The surface this nanobody covers on acylphosphatase from Blautia is a helix carrying acidic, polar and aromatic side chains, along with the neighbouring strands and loops. Both the structures and the verdicts on binding come from computation, not experiment.

Target: MLWKKLRERSWRGFQEINADGYGENDMGTKIRRGFSFWGRVQGVGFRYKMYYLAQKYNATGWVQNECNGSVTAQVQGEEVSIDMILQALFHDRYISIEQMDVKELPLVEDERKFSMRN

Starting nanobody: QVQLQESGGGLVQAGGSLRLSCAGSGRTFSKVNTAWFRQAPGKEREFVSSIGKFPLNTVYRDSVKGRFTIARDNAANAVYLQMNSLKPEDTAVYYCAAWSVKSAFMYWGQGTQVTVSS

This is the structural model for those sequences.
């Protein structure tokens, strides 16, 4: 798989870094985000680490291996919780995220757990 | 329109210093996560350093701690990686990345070559 080709695809989907970076934490507000992760992400404990981090930071959703070698996830929680999860994944010794796509998703009401699927 | 551009790479002798910059052409960098990664030929991309939104802190790969410093410069709308006491094993293409969970984006720069000669 061509890493630059996947990176360029993500580039074309992005228009600008939003000024929302000036907003501090939206304390207490839940959001839901969908992720696709590419790189050395399967067979390296990615799903187990994300499951653990979701418990630690009180996030709900799921994570799944895909047949194409990617890992996909949906994560619901406070922005700060999701951000801490991503930072820990990027800092991991064995996981190498070479590309990440992220999208907004509607909230799932009454979601109470984070599940490993696949 | 926001784009990430790395600069400051080059050839340097062991023990020398370089300062990499990652500049956005759009709004403010101050409220997004920014990280440096590197990839040597034949190796997988590895995390080097980050300066995060939540918490607003710096993180370093163990092998660069004490030698590299990441910093945000709001006046220049840029993030820098000061690399001191460079070693041949620091030779790689260095990439910056920026992401926001709230605004749902992930962005990579094009990379800048750092070569440390013995």
């Amino acid at each position: 798989m061509l890493w630059k080709k996947l990176r360029e695809r993500s580039w074309r989907g992005f228009q600008e870094i939003n000024a929302d970076g000036y907003g501090e934490n939206d304390m207490g507000t839940k959001i839901r985000r969908g992720f696709s992760f590419w790189g050395r992400v399967q067979g390296v404990g990615f799903r187990y680490k994300m499951y653990y981090l979701a418990q630690k930071y009180n996030a709900t959703g799921w994570v799944q291996n895909e047949c194409n070698g990617s890992v996909t996830a949906q994560v619901q929680g406070e922005e700060v919780s999701i951000d801490m999860i991503l930072q820990a994944l990027f800092h991991d010794r064995y996981i190498s995220i070479e590309q990440m796509d992220v999208k907004e998703l509607p909230l799932v009401e009454d979601e109470r757990k984070f599940s490993m699927r696949n | 329109q926001v784009q990430l551009q790395e600069s400051g790479g080059g050839l340097v002798q062991a023990g020398g210093s370089l300062r990499l910059s990652c500049a956005g052409s759009g709004r403010t960098f101050s409220k997004v996560n920014t990280a440096w990664f590197r990839q040597a030929p034949g190796k997988e991309r590895e995390f080097v350093s980050s300066i995060g939104k939540f918490p607003l802190n710096t993180v370093y790969r163990d092998s660069v701690k004490g030698r590299f410093t990441i910093a945000r410069d709001n006046a220049a709308n840029a993030v820098y990686l000061q690399m001191n006491s460079l070693k041949p094993e620091d030779t790689a293409v260095y990439y910056c990345a920026a992401w926001s969970v709230k605004s749902a984006f992930m962005y990579w720069g094009q990379g800048t070559q750092v070569t440390v000669s013995s």

Numbering runs sequentially along each chain, with no antibody scheme. Every swap is in the nanobody and is judged against the working design, the best one so far.

The first trial is Ser50Lys+Phe54Leu+Pro55Gly in CDR2, where Phe54 grazes target Val80 and the other two make no lasting contact. Following these swaps, the complex shows severely impaired predicted binding. No reliable docked structure emerges, so the cause cannot be assigned.

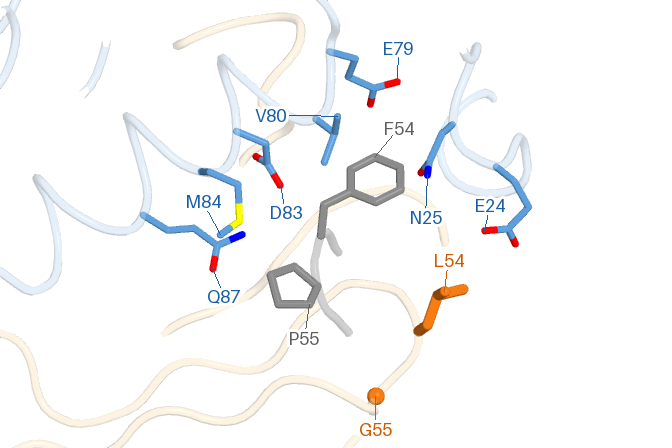
Overlay of Phe54Leu+Pro55Gly near target Val80 and Asp83, with old side chains gray, new ones orange and target residues blue. In every panel, a dashed line is a polar contact in that particular model; the text follows the consensus of the predictions, so the two can differ.

Next comes Lys31Ser+Lys102Ser+Phe105Val. Lys31 in CDR1 rests on target Tyr22. In CDR3, Lys102 salt-bridges target Asp26, makes a backbone hydrogen bond with Arg33 and lies against Glu79, while Phe105 brushes target Val102. Owing to these swaps, the modelled complex weakens sharply and has no clear pose. Losing two lysines beside an acidic patch may matter, but neither is tested alone here.

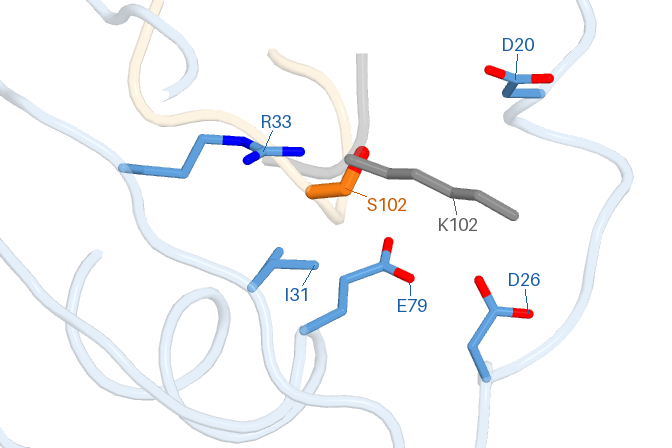
Overlay of Lys102Ser near target Asp26, Arg33 and Glu79.

Val59Asp changes a CDR2 residue lying against target His91. Predicted binding is about equal to the working design's, which stays in place. The aspartate keeps that contact and adds a hydrogen bond to the histidine, perhaps just repaying the cost of shedding water.

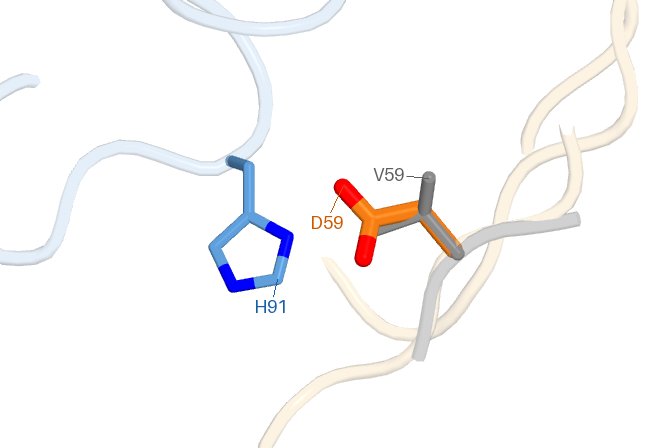
Overlay of Val59Asp beside target His91.

Val101Asn+Lys102His+Ala104Val alters CDR3. Val101 nestles against target Glu79, Ile82 and Asp83 and, like Lys102, has a backbone bond with Arg33. Ala104 meets target Val102 and Lys103. Following these swaps, predicted binding is far poorer, with no dependable pose. A polar group against Ile82 or crowding at 104 could each be responsible.

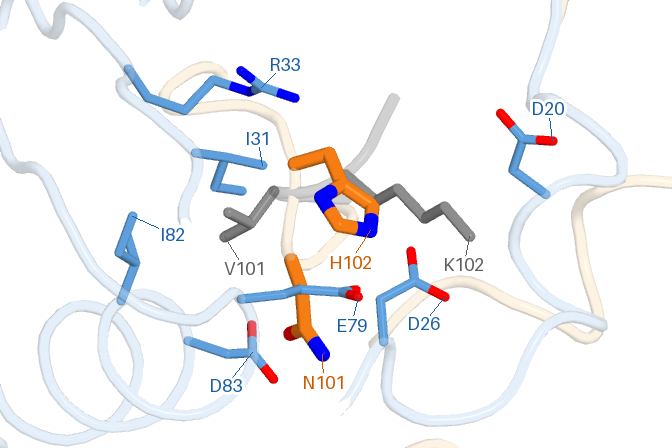
Overlay of Val101Asn+Lys102His near target Arg33, Glu79 and Ile82.

In Phe54Met+Asn57Arg+Trp99His, the two CDR2 residues lightly touch target Val80 and Gln87 respectively, and Trp99 in CDR3 covers target Phe90 and Met100. With these swaps, the complex is predicted to weaken greatly, and its arrangement is uncertain. I suspect the smaller, more polar ring at 99, though the swaps cannot be separated.

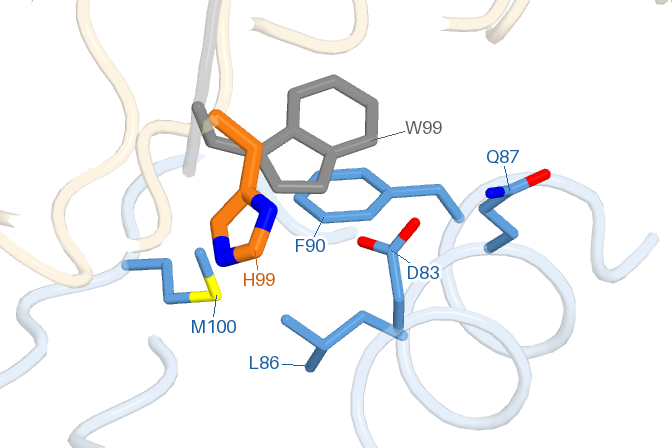
Overlay of Trp99His near target Phe90 and Met100.

Ser30Leu+Pro55Val+Phe105Tyr involves one position in each CDR, of which only Phe105 reaches the target, faintly, at Val102. The variant is expected to bind about as well as the working design and is not kept. The pose shifts, Val55 grazes target Met84, Tyr105 stays marginal and Leu30 finds no partner. These positions seem too peripheral to add much.

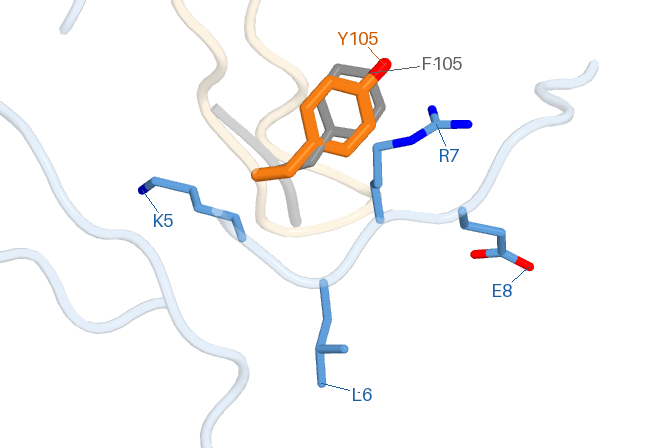
Overlay of Phe105Tyr with target Lys5, Leu6, Arg7 and Glu8.

Ser50Asn lengthens a CDR2 side chain that has no consistent partner. Following the swap, computed binding is essentially unchanged, so serine stays. The asparagine only skims target Gln87, apparently too lightly to count.

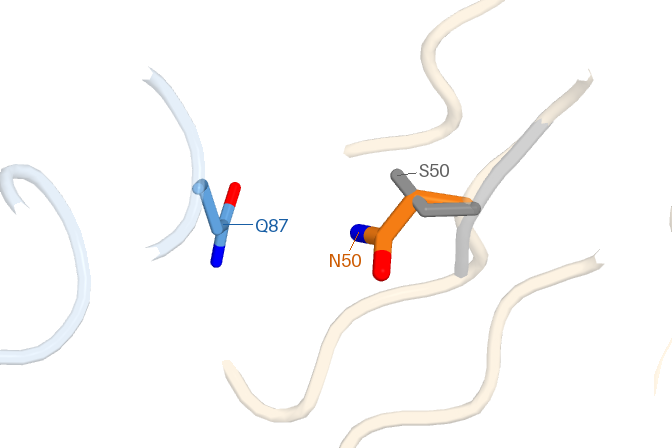
Overlay of Ser50Asn beside target Gln87.

Met106Phe replaces a CDR3 residue that sits on target Phe90 and Met100. Owing to this swap, the modelled complex strengthens, and the variant becomes the working design. Phenylalanine keeps both partners, the pose shifts, and framework Trp108 gains a hydrogen bond to the backbone of target Glu98. A rigid, flat ring probably fits this hydrophobic patch better than flexible methionine.

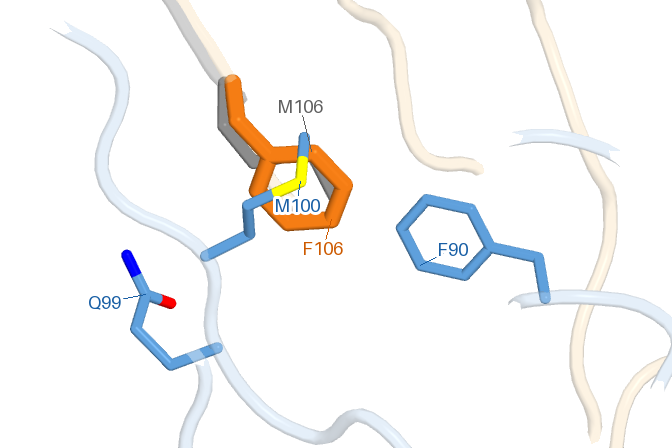
Overlay of Met106Phe beside target Phe90 and Met100.

Gly52Ser adds a side chain where CDR2 passes close to target Gln87. Predicted binding is level with the working design's, so the swap is set aside. In a shifted pose, Ser52 hydrogen-bonds to target Asp83 and Ser50 to Gln87. However, the nanobody's Asn57 loses its bond to Gln87, and its Lys53 and Phe54 leave target Tyr22, so gains and losses may cancel.

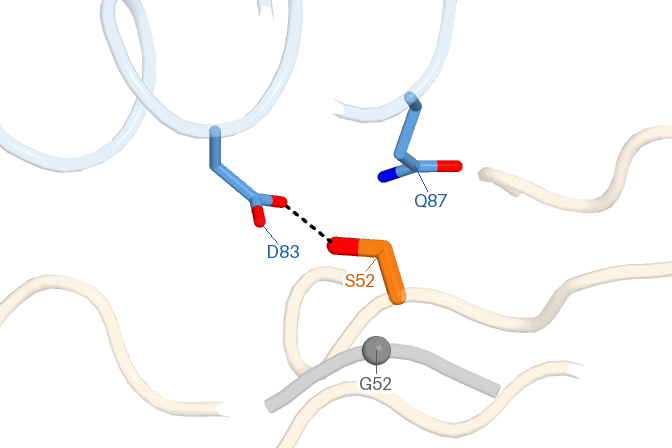
Gly52Ser near target Asp83 and Gln87.

Lys102Arg changes the CDR3 residue that pairs with target Asp26. Following the swap, the complex shows similar predicted binding, and lysine stays. Arginine keeps the backbone bond with target Arg33 but salt-bridges Glu79 instead of Asp26, which looks like an even trade.

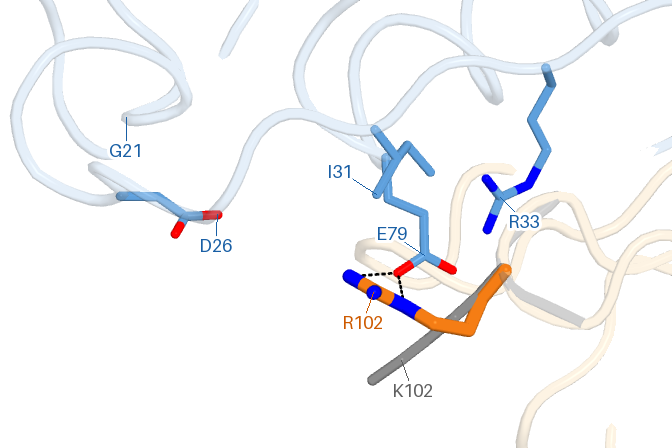
Lys102Arg among target Asp26, Arg33 and Glu79.

Phe54Leu removes a ring that, in the current pose, contacts target Phe14, Tyr22, Val80 and Asp83. With this swap, the modelled complex holds much as before, and the working design stands. Leucine settles against target Gly21 and Tyr22, so the ring seems dispensable. That points to the other two swaps, or the combination, in the first trial, although the background differs.

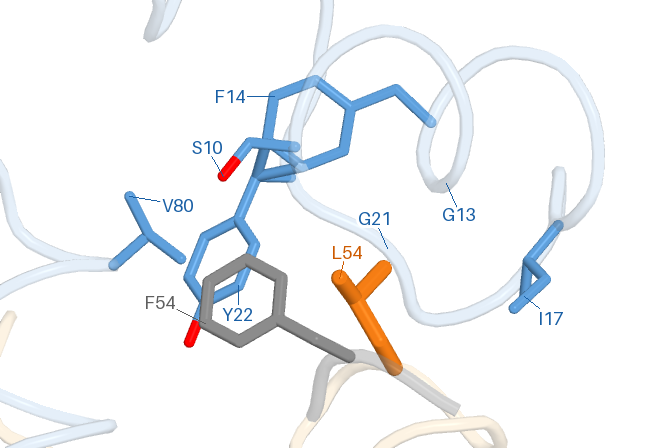
Phe54Leu near target Phe14, Gly21, Tyr22 and Val80.

Asn33Ser+Gly52Ser+Lys102Arg spans all three CDRs. Asn33 currently hydrogen-bonds to target Asp83 and Gln87, Gly52 skims Gln87, and Lys102 engages Asp26, Arg33 and Glu79. The variant is predicted to bind better than the working design and replaces it.

Ser33, Ser52 and Trp99 now all hydrogen-bond to target Asp83, Ser50 bonds to Gln87, and Arg102 bridges both Asp26 and Glu79. Some framework contact with target Arg40 and Ser96 is lost. Gly52Ser and Lys102Arg were each neutral alone, and Asn33Ser is not isolated, so the credit goes to the set. Possibly the shorter residue at 33 lets the hydrogen-bond donors gather around the aspartate.

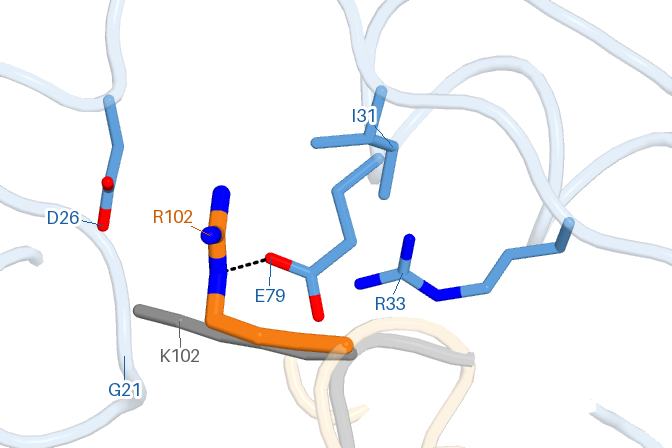
Lys102Arg with target Asp26, Arg33 and Glu79.

Arg102Asn removes the charge that pairs with those two target acids, Asp26 and Glu79. Following the swap, predicted binding is about the same, and arginine is retained. The pose shifts and both salt bridges go, but the backbone bonds with target Arg33 and Glu79 survive. They may matter more than the charge.

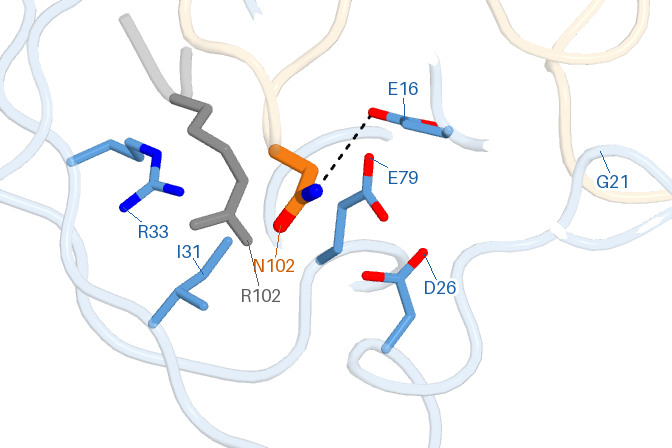
Arg102Asn near target Asp26, Arg33 and Glu79.

Ser33Pro+Ser52Gly+Phe54Trp changes both serines bonded to target Asp83, plus the ring lying against Tyr22, Glu79, Val80 and Asp83. Owing to these swaps, the modelled complex weakens drastically and lacks a trustworthy pose. Neither proline nor glycine can supply a hydroxyl, though a distorted backbone or the bulky tryptophan could also be to blame.

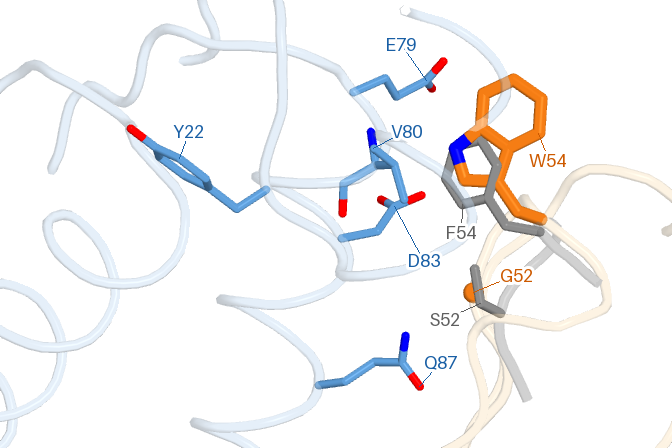
Overlay of Ser52Gly+Phe54Trp near target Tyr22, Asp83 and Gln87.

Ile51Tyr enlarges a CDR2 residue that only just reaches target Gln87. Predicted binding is worse than the working design's. Tyrosine finds no stable partner and the pose shifts, restoring framework contacts with target Arg40 and Ser96. Meanwhile Ser52 loses its bond to target Asp83, and Arg102 its backbone bond with Glu79. Position 51 usually faces into a nanobody's core, so the ring may displace the loop.

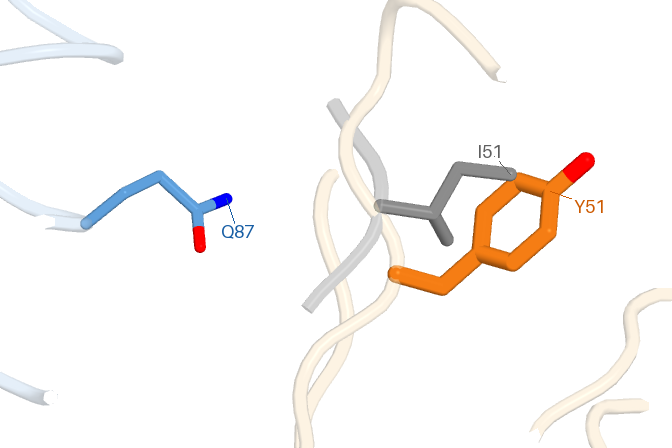
Ile51Tyr near target Gln87.

Phe105Val trims the CDR3 residue that brushes target Val102. Following the swap, computed binding hardly changes, and phenylalanine stays. The contact remains faint, while the pose shifts and Arg102 loses its salt bridge to target Asp26, another hint that this pair is optional.

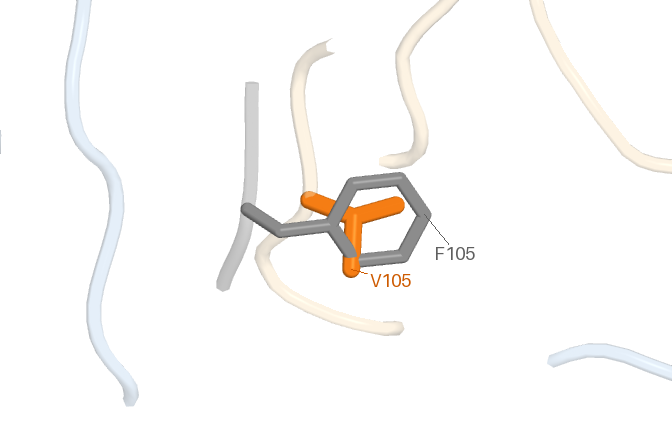
Phe105Val, with no target residue close enough to be drawn.

Ser50Asp puts a charge on a CDR2 residue that now hydrogen-bonds to target Gln87. Owing to this swap, the complex is predicted to weaken. The aspartate bonds to target His91 instead, and framework Tyr60 loses its backbone bond with that histidine. Since uncharged asparagine was tolerated earlier, the charge is a plausible culprit.

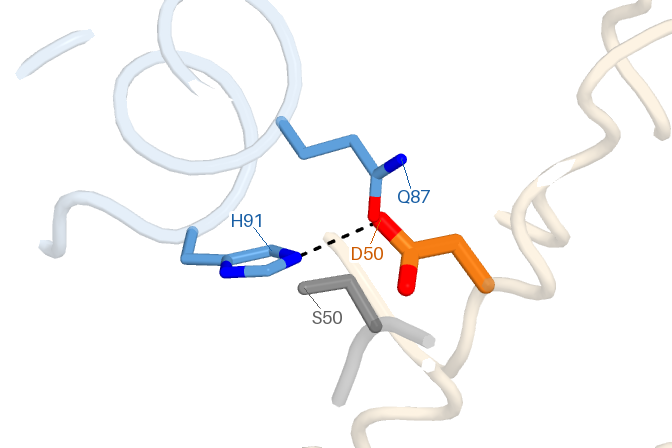
Ser50Asp near target Gln87 and His91.

The best design overall carries Asn33Ser+Gly52Ser+Lys102Arg+Met106Phe. It has a confidently modelled interface and is predicted to bind far better than the start.

Final nanobody: QVQLQESGGGLVQAGGSLRLSCAGSGRTFSKVSTAWFRQAPGKEREFVSSISKFPLNTVYRDSVKGRFTIARDNAANAVYLQMNSLKPEDTAVYYCAAWSVRSAFFYWGQGTQVTVSS

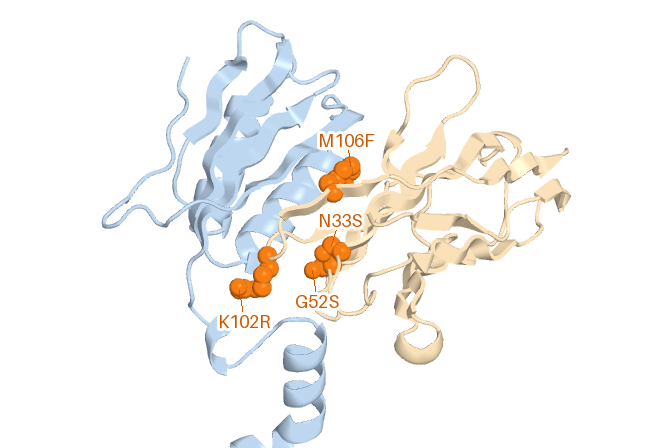
The final complex, with the target pale blue, the nanobody pale orange and the side chains that differ from the start as orange spheres.

The predictions favor aromatic cover over target Phe90 and Met100. The clearest evidence is for the nanobody's Phe106, with its Phe37, Phe47 and Trp99 also surrounding Phe90. Along the target helix, they favor small neutral donors: serines at 33 and 52 for Asp83, and at 50 for Gln87. CDR3 is best left with Val101 against target Ile82 and its backbone bonds with Arg33 and Glu79 intact. Arginine at 102 suits the nearby acids, but asparagine does about as well.

Nanobody positions 30, 55, 59 and 105 tolerate some changes without predicted gain, as does 54 with leucine. The predictions argue against aspartate at 50 and a bulky ring at 51. They also advise caution with combined swaps that strip the Asp83 donors, shrink Trp99 or rework the CDR3 stretch from 101 to 104.